# Designing a nanobody against a colicin D immunity protein domain

The target is a colicin D immunity protein domain-containing protein from Mycobacteriales.

Target sequence: MMADGRADVSRMLAVYEPLLRAFVSGELSADNFEAAYLAKFKQDRSQVPGPEFEVLDGLFADVDDYVADAVLRERAGGLDAEQLRDRARAAYTRLYESRPGPGRV

Starting nanobody, numbered sequentially: QVQLVESGGGLVQPRGSLRLSCAASGFLFDYLVVSWYRQAPGKEREMVSTILLTDDWTNYSDSVKGRFTISRDNAKNTVYLHMNSLKPEDTAVYYCNAGDGDGGPWGQGTQVTVSS

In silico complex, binder last:
């Protein structure tokens, strides 16, 4: 299980890295990130179960909780753009900056 | 930073077509996102289209969807906006941005005027 999982996990993570990096860096707006992430997550055929997927799935839920309109957010709750960016940054750090990888072998 | 130069604007009749170019000097590859924005007189600048340079994911405002197409040519370090079925309400200064409006450099803008 885990031997095949290393390559599969690396392929899955490569799918999301540029999109998360664009948003975390500030290059991509929250509205465009929402649209791109929802589309990618729903269409992604490289997803494999595991702790990495749970991070991506948690971020999917955060994107779903994002509310662009401040009046609606004040009434109904939800994340604003910078709160969503903070969630994406945390996910990015967990998946790409702190992850021990086979590349060090 | 990269410098961006828009071109291809002009006067066109309704239902006409134009192609705008956003030529980059420097390393466009340092950026992951390019967007087209437009600003009509007395209105706020609004997003028209965005392309994610890594996988060519694109997005469009509802007002231009189906009529405009964003594309890029890496060999020419250029992003295009192909505009078809133009309407008087498309009249604006069009800007490209390396980023999505909140980061990166902007071009100087190119005027598109659709006669009424």

However plausible they look, all the structures and binding effects here are computed, not measured.

## Trial 1: Asp30→Glu + Thr50→Phe + Asp55→Glu

The nanobody with Asp30→Glu + Thr50→Phe + Asp55→Glu is a weaker predicted hit than the parent sequence, here the starting design. In the parent, Asp30 grazes target Glu27, Thr50 hydrogen-bonds to target Asn32, and Asp55 forms a salt bridge with target Lys40. Phenylalanine cannot make that hydrogen bond, but the variant has no reliable pose and the blame cannot be divided.

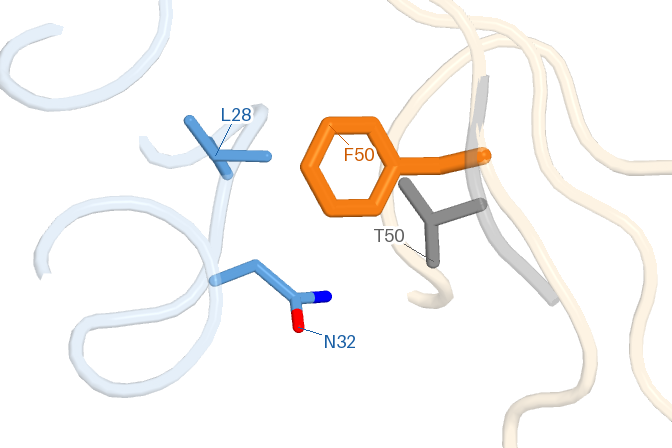
Thr50→Phe beside target Leu28 and Asn32, with the old side chain gray, the new one orange and target residues blue. Throughout, dashed lines are the polar contacts of just the one model drawn; the text goes by what most predictions agree on, which may be fewer bonds.

## Trial 2: Leu52→Asp + Thr54→Ile + Gly99→Glu

Under Leu52→Asp + Thr54→Ile + Gly99→Glu, predicted binding is much worse. The parent's Leu52 and Thr54 sit by the target's nonpolar Pro18, Leu19 and Ala22, and Gly99 brushes target Glu27. Putting acids next to a greasy patch and another acid could be costly, though no trustworthy complex emerges to show it.

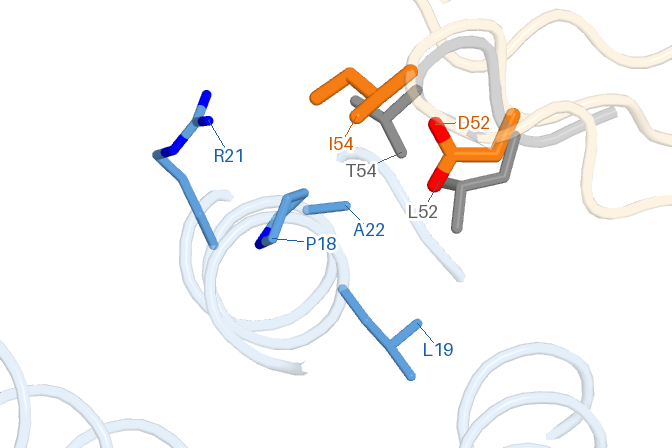
Thr54→Ile and Leu52→Asp laid onto the parent's pose, near target Pro18, Leu19, Arg21 and Ala22.

## Trial 3: Asp100→Met

Against this target, Asp100→Met is expected to give a far worse binder than the parent sequence. Asp100, in CDR3, hydrogen-bonds to target Ser29 and Asn32 and pairs its backbone with that of target Glu27. Methionine cannot reproduce the side-chain bonds, which may be why its placement is uncertain.

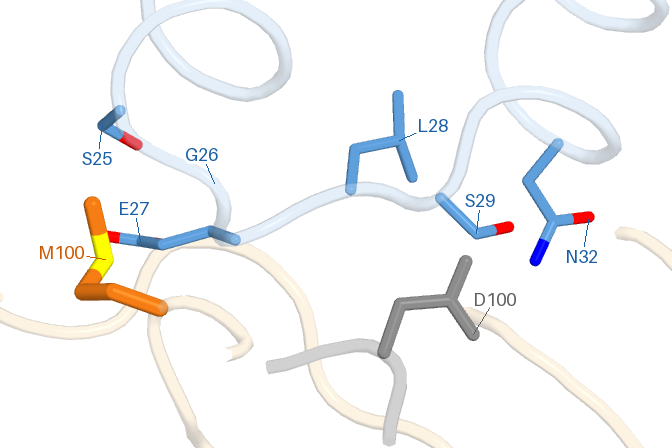
Asp100→Met laid onto the parent's pose, beside target Glu27, Leu28, Ser29 and Asn32.

## Trial 4: Asp30→Ile + Tyr31→Lys + Trp57→Lys

Asp30→Ile + Tyr31→Lys + Trp57→Lys makes a much weaker predicted hit. Two aromatic contacts go at once: Tyr31 against target Glu27, and Trp57 across target Asn32, Ala35 and Ala36. Lysines are probably poor substitutes for those broad rings, but the pose is unresolved and no change is isolated.

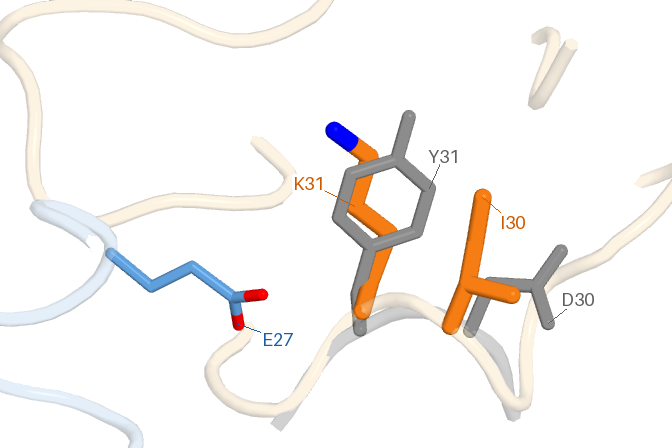
Asp30→Ile and Tyr31→Lys laid onto the parent's pose, next to target Glu27.

## Trial 5: Val34→Ala

With Val34→Ala, modelled binding improves, and this becomes the parent sequence. Neither side chain at this CDR1 position keeps steady contact with the target, so contacts do not explain the gain. The smaller residue might let the neighboring loop settle differently.

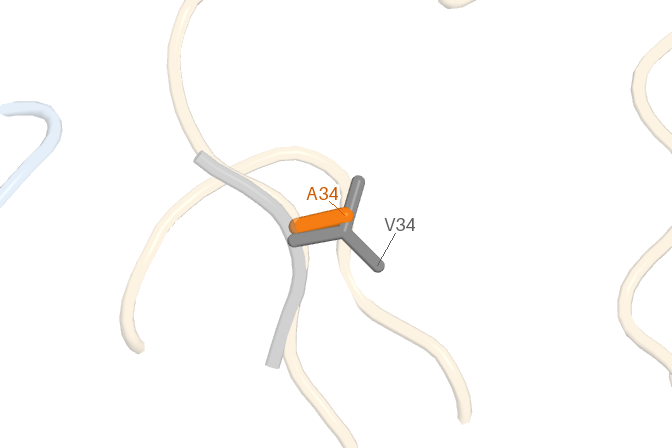
Val34→Ala, with no target residue close enough to draw.

## Trial 6: Asp100→Asn

The Asp100→Asn variant is predicted to bind far worse than the parent sequence, and it cannot be placed with confidence. Asparagine keeps the size but drops the charge and turns one acceptor into a donor. In this parent, the bonds to target Ser29 and Asn32 seem to need the carboxylate.

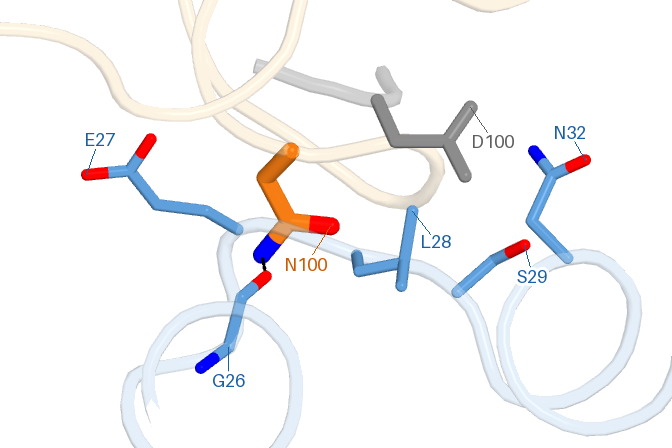
Asp100→Asn beside target Gly26, Glu27, Leu28, Ser29 and Asn32.

## Trial 7: Val33→Ile

The nanobody with Val33→Ile is a much weaker hit in the prediction. Val33, in CDR1, lies against target Glu27 and Leu28 and makes a backbone hydrogen bond to Glu27. One extra carbon leaves no dependable pose, suggesting a fit with little spare room.

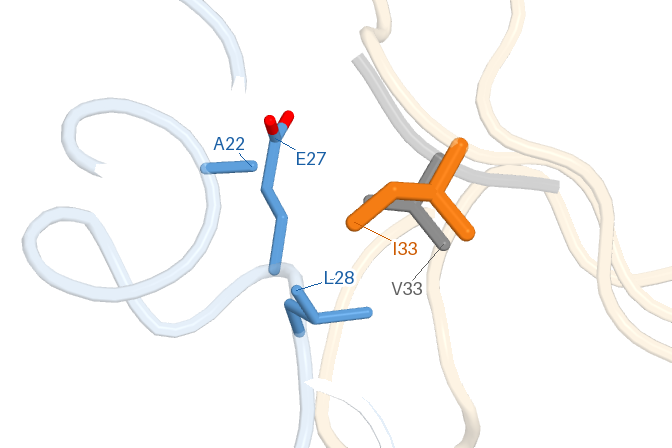
Val33→Ile near target Ala22, Glu27 and Leu28.

## Trial 8: Leu52→Ala

Under Leu52→Ala, computed binding falls sharply and the docking becomes uncertain. Leu52 only skims target Leu19 and Ala22, so its contacts hardly account for such a loss. Its bulk may cover that nonpolar patch or support CDR2.

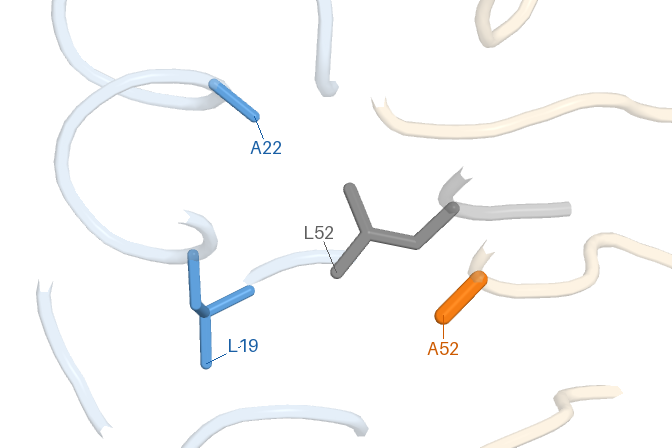
Leu52→Ala facing target Leu19 and Ala22.

## Trial 9: Tyr31→Phe

Tyr31→Phe gives a worse predicted binder than the parent sequence. Tyrosine touches target Glu27 lightly, whereas phenylalanine holds no steady contact. Only the hydroxyl differs, so a polar tip apparently helps the ring stay beside this acid.

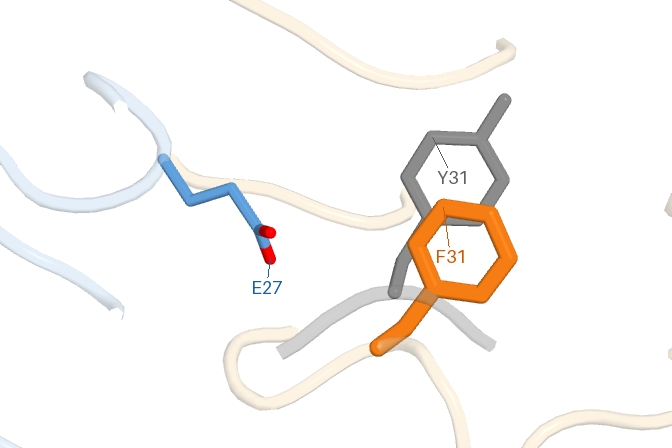
Tyr31→Phe next to target Glu27.

## Trial 10: Leu32→Val + Val33→Leu + Asp100→Gln

The variant with Leu32→Val + Val33→Leu + Asp100→Gln is a far weaker predicted hit, with no credible pose. All three original residues make backbone hydrogen bonds to target Glu27. Positions 33 and 100 have each proved sensitive alone, so this says little about position 32.

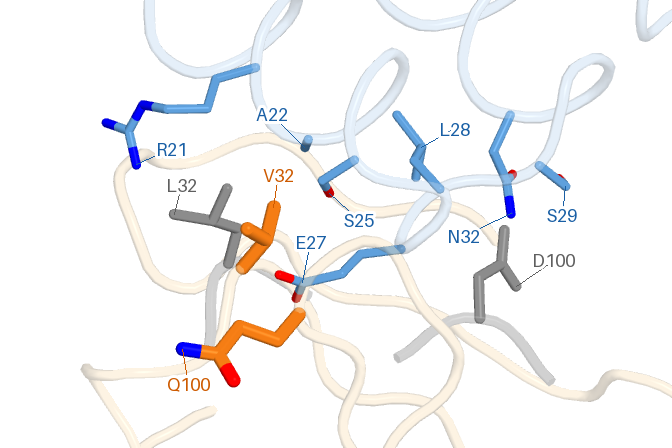
Asp100→Gln and Leu32→Val laid onto the parent's pose, near target Arg21, Ala22, Glu27, Ser29 and Asn32.

## Trial 11: Thr50→Ser

With Thr50→Ser, expected binding is much worse and no binding mode stands out. Thr50, in CDR2, both hydrogen-bonds to target Asn32 and rests against it. Serine keeps the hydroxyl but lacks the methyl, which suggests that nonpolar bulk matters here.

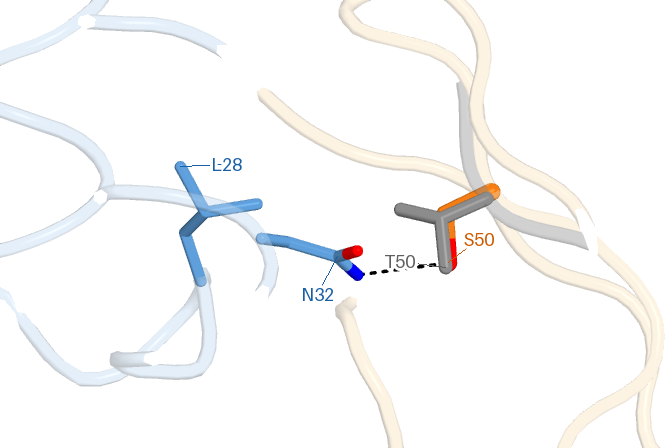
Thr50→Ser beside target Leu28 and Asn32.

## Trial 12: Val33→Arg + Leu52→Gly + Asp55→Glu

Val33→Arg + Leu52→Gly + Asp55→Glu yields a far worse predicted binder. Arginine must fit valine's snug spot by target Glu27 and Leu28, glycine removes the side chain near target Leu19, and glutamate lengthens the partner of target Lys40. The first two echo earlier losses, but without a reliable structure the cause stays open.

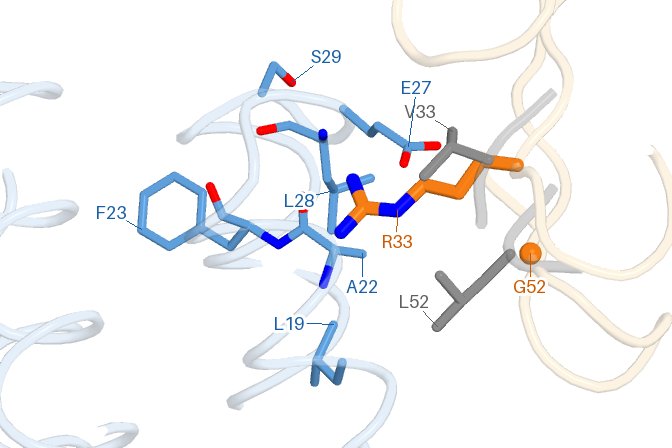
Val33→Arg and Leu52→Gly laid onto the parent's pose, near target Leu19, Ala22, Glu27 and Leu28.

## Trial 13: Leu32→Gly

The nanobody with Leu32→Gly is predicted to be about as strong a hit as the parent sequence, which stays in place. Leu32 lies against target Arg21, Ala22 and Glu27, with a backbone bond to the last, while glycine keeps just a faint touch on Glu27. A residue can evidently look busy at the interface yet contribute little overall.

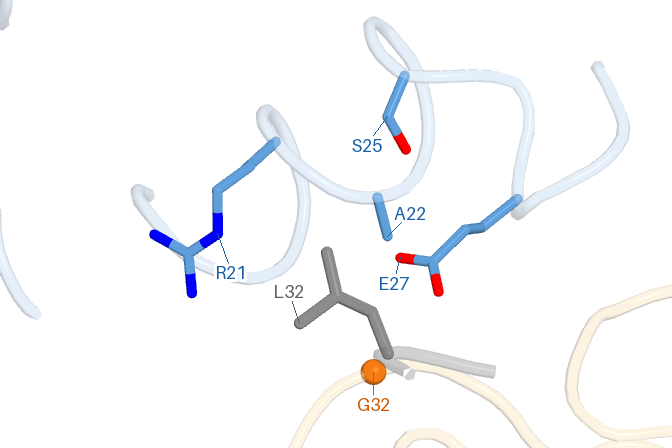
Leu32→Gly near target Arg21, Ala22, Ser25 and Glu27.

## Trial 14: Asn59→Leu

Under Asn59→Leu, predicted binding is much better, and the change is carried forward. This CDR2 position trades a hydrogen bond to target Asn32 for packing against target Ala35 and Ala36. Small alanines leave an open, nonpolar face on the helix, and covering it with leucine plausibly drives the gain.

The neighbors adjust too. Binder Ser35 picks up a hydrogen bond to target Asn32 as Trp57 leaves that residue, and Leu52 and Asp55 replace Thr54 against target Pro18. Asp55 loses its salt bridge to target Lys40, so that pairing appears dispensable.

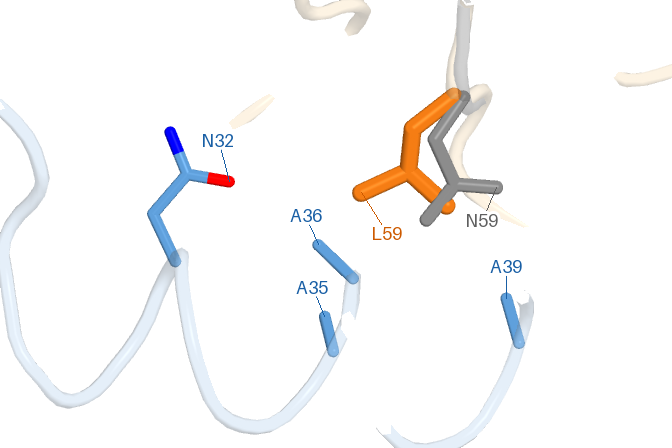
Asn59→Leu with the old binder laid onto the new pose, beside target Asn32, Ala35, Ala36 and Ala39.

## Trial 15: Tyr31→Ser

The Tyr31→Ser variant is computed to bind far worse than the parent sequence, and its position on the target is unclear. Serine offers a hydroxyl but no ring to lay against target Glu27. Taken with the phenylalanine result, this suggests both parts of tyrosine count.

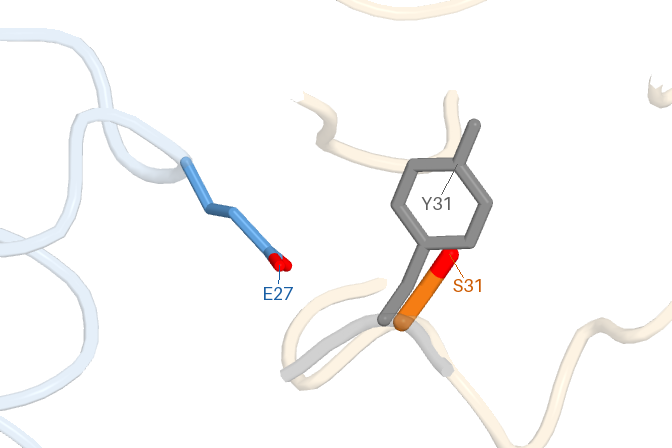
Tyr31→Ser laid onto the parent's pose, next to target Glu27.

## Trial 16: Phe29→Ser + Thr50→Leu + Asp100→Asn

The nanobody with Phe29→Ser + Thr50→Leu + Asp100→Asn is a stronger predicted hit and becomes the parent sequence. Binder position 29 has no steady target contact before or after. Leu50 packs against target Asn32 without threonine's hydrogen bond, and framework Tyr37 now bonds to Asn32 while binder Ser35 lets go.

Asn100 gives up aspartate's hydrogen bonds and only brushes target Gly26 and Glu27. Binder Asp102 moves from target Gly26 to target Ser29, close to the like charge of target Asp31. Asp100→Asn was strongly unfavorable alone in an earlier parent, so its effect seems to depend on its surroundings. None of the three changes can be credited individually.

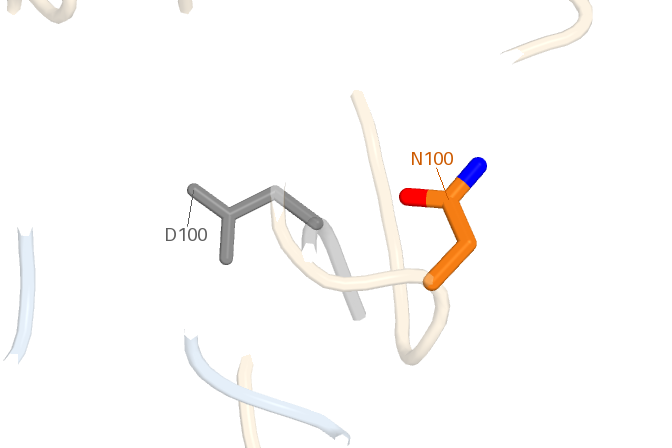
Asp100→Asn with the old binder laid onto the new pose and no target residue close enough to draw.

## Trial 17: Thr54→Tyr + Trp57→Val + Gly101→Asn

With Thr54→Tyr + Trp57→Val + Gly101→Asn, modelled binding is much worse, and the pose shifts. Tyr54 reaches the backbone of target Val15, and Val57 touches target Ala39 and Lys40 where tryptophan covered Ala36 and Lys40. Asn101 bonds to target Ser29, replacing glycine's backbone pairing with target Glu27.

Despite other new contacts along the target's helix, binder Tyr31 and Leu32 lose their packing on Glu27 and Arg21 respectively, and Leu32's backbone bond goes too. The loosened hold around Glu27 probably outweighs the additions.

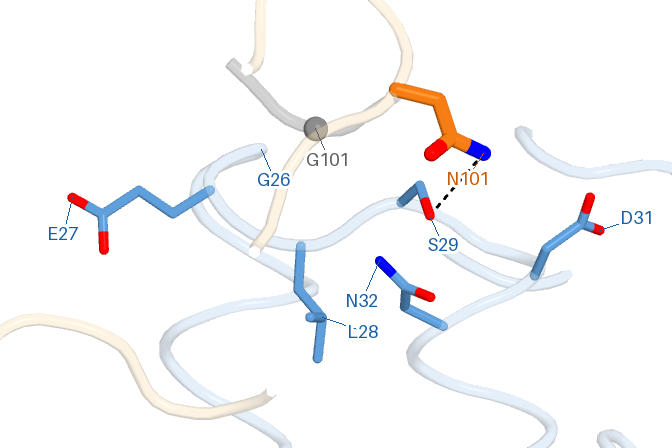
Gly101→Asn near target Gly26, Glu27, Ser29, Asp31 and Asn32.

## Trial 18: Tyr31→Gln

Tyr31→Gln makes a far worse predicted binder than the parent sequence. Glutamine only grazes target Glu27, where tyrosine packed, and binder Asp102 leaves target Ser29 and Asp31. Again, polarity without the ring seems insufficient.

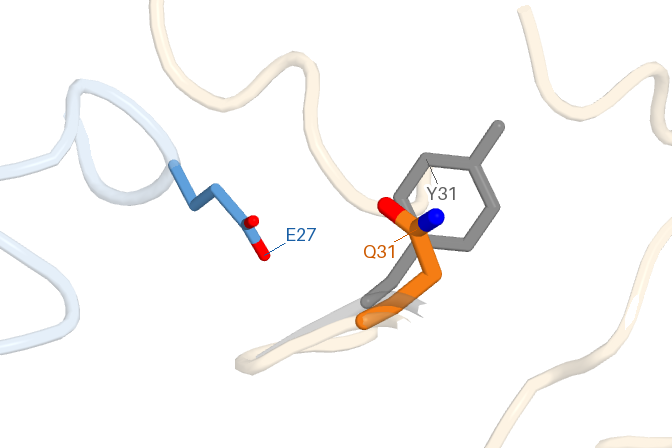
Tyr31→Gln next to target Glu27.

## Trial 19: Tyr31→Leu + Leu50→Thr + Leu59→Asn

The variant with Tyr31→Leu + Leu50→Thr + Leu59→Asn is a much weaker predicted hit and has no well-defined pose. It removes the ring at target Glu27 and both leucines along target Asn32, Ala35 and Ala36. Earlier single changes implicate positions 31 and 59, though their shares here are unknown.

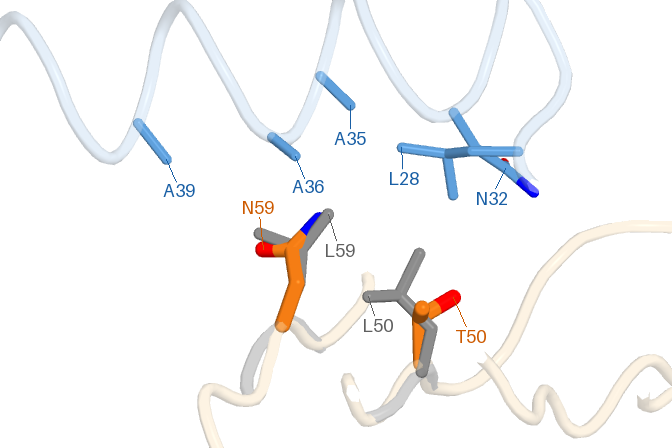
Leu59→Asn and Leu50→Thr laid onto the parent's pose, near target Leu28, Asn32, Ala35 and Ala36.

## What this target wants from a binder

The best design comes from trial 16 and carries Phe29→Ser + Val34→Ala + Thr50→Leu + Asn59→Leu + Asp100→Asn. It has a confidently modelled interface and is predicted to bind far better than the start.

Final sequence: QVQLVESGGGLVQPRGSLRLSCAASGFLSDYLVASWYRQAPGKEREMVSLILLTDDWTLYSDSVKGRFTISRDNAKNTVYLHMNSLKPEDTAVYYCNAGNGDGGPWGQGTQVTVSS

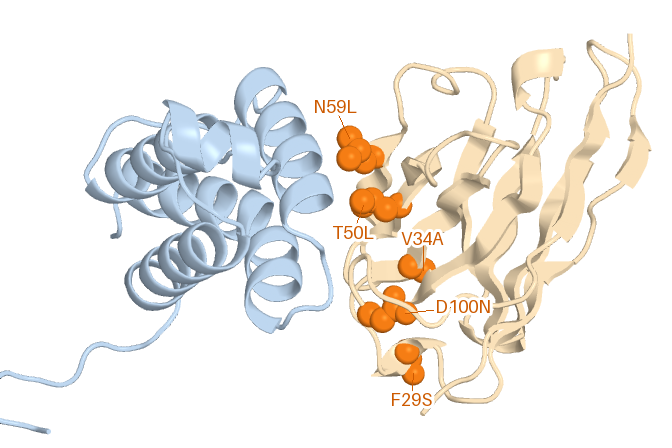
The final complex, with the target pale blue, the binder pale orange and side chains that differ from the start shown as orange spheres.

At the target's Glu27 loop, the predictions favor backbone hydrogen bonds from binder positions 32, 33 and 101, with tyrosine at 31 and a compact valine at 33. The side chain at 32 appears to matter much less.

Along the target's helices, they favor nonpolar cover. Leu59 over target Ala35 and Ala36 is the clearest single gain, and Leu52 by target Pro18 and Leu19 is worth keeping. The best design also lays Trp57 on target Ala36 and Lys40, and meets target Asn32 with Leu50 and a hydrogen bond from Tyr37, though those residues are never tested alone. Away from the contacts, alanine is preferred to valine at binder position 34.

The predictions argue against replacing binder Tyr31, enlarging Val33, or trimming positions 50 and 52. They also disfavor replacing Asp100 on its own while it bonds to target Ser29 and Asn32, as asparagine works there only alongside other changes.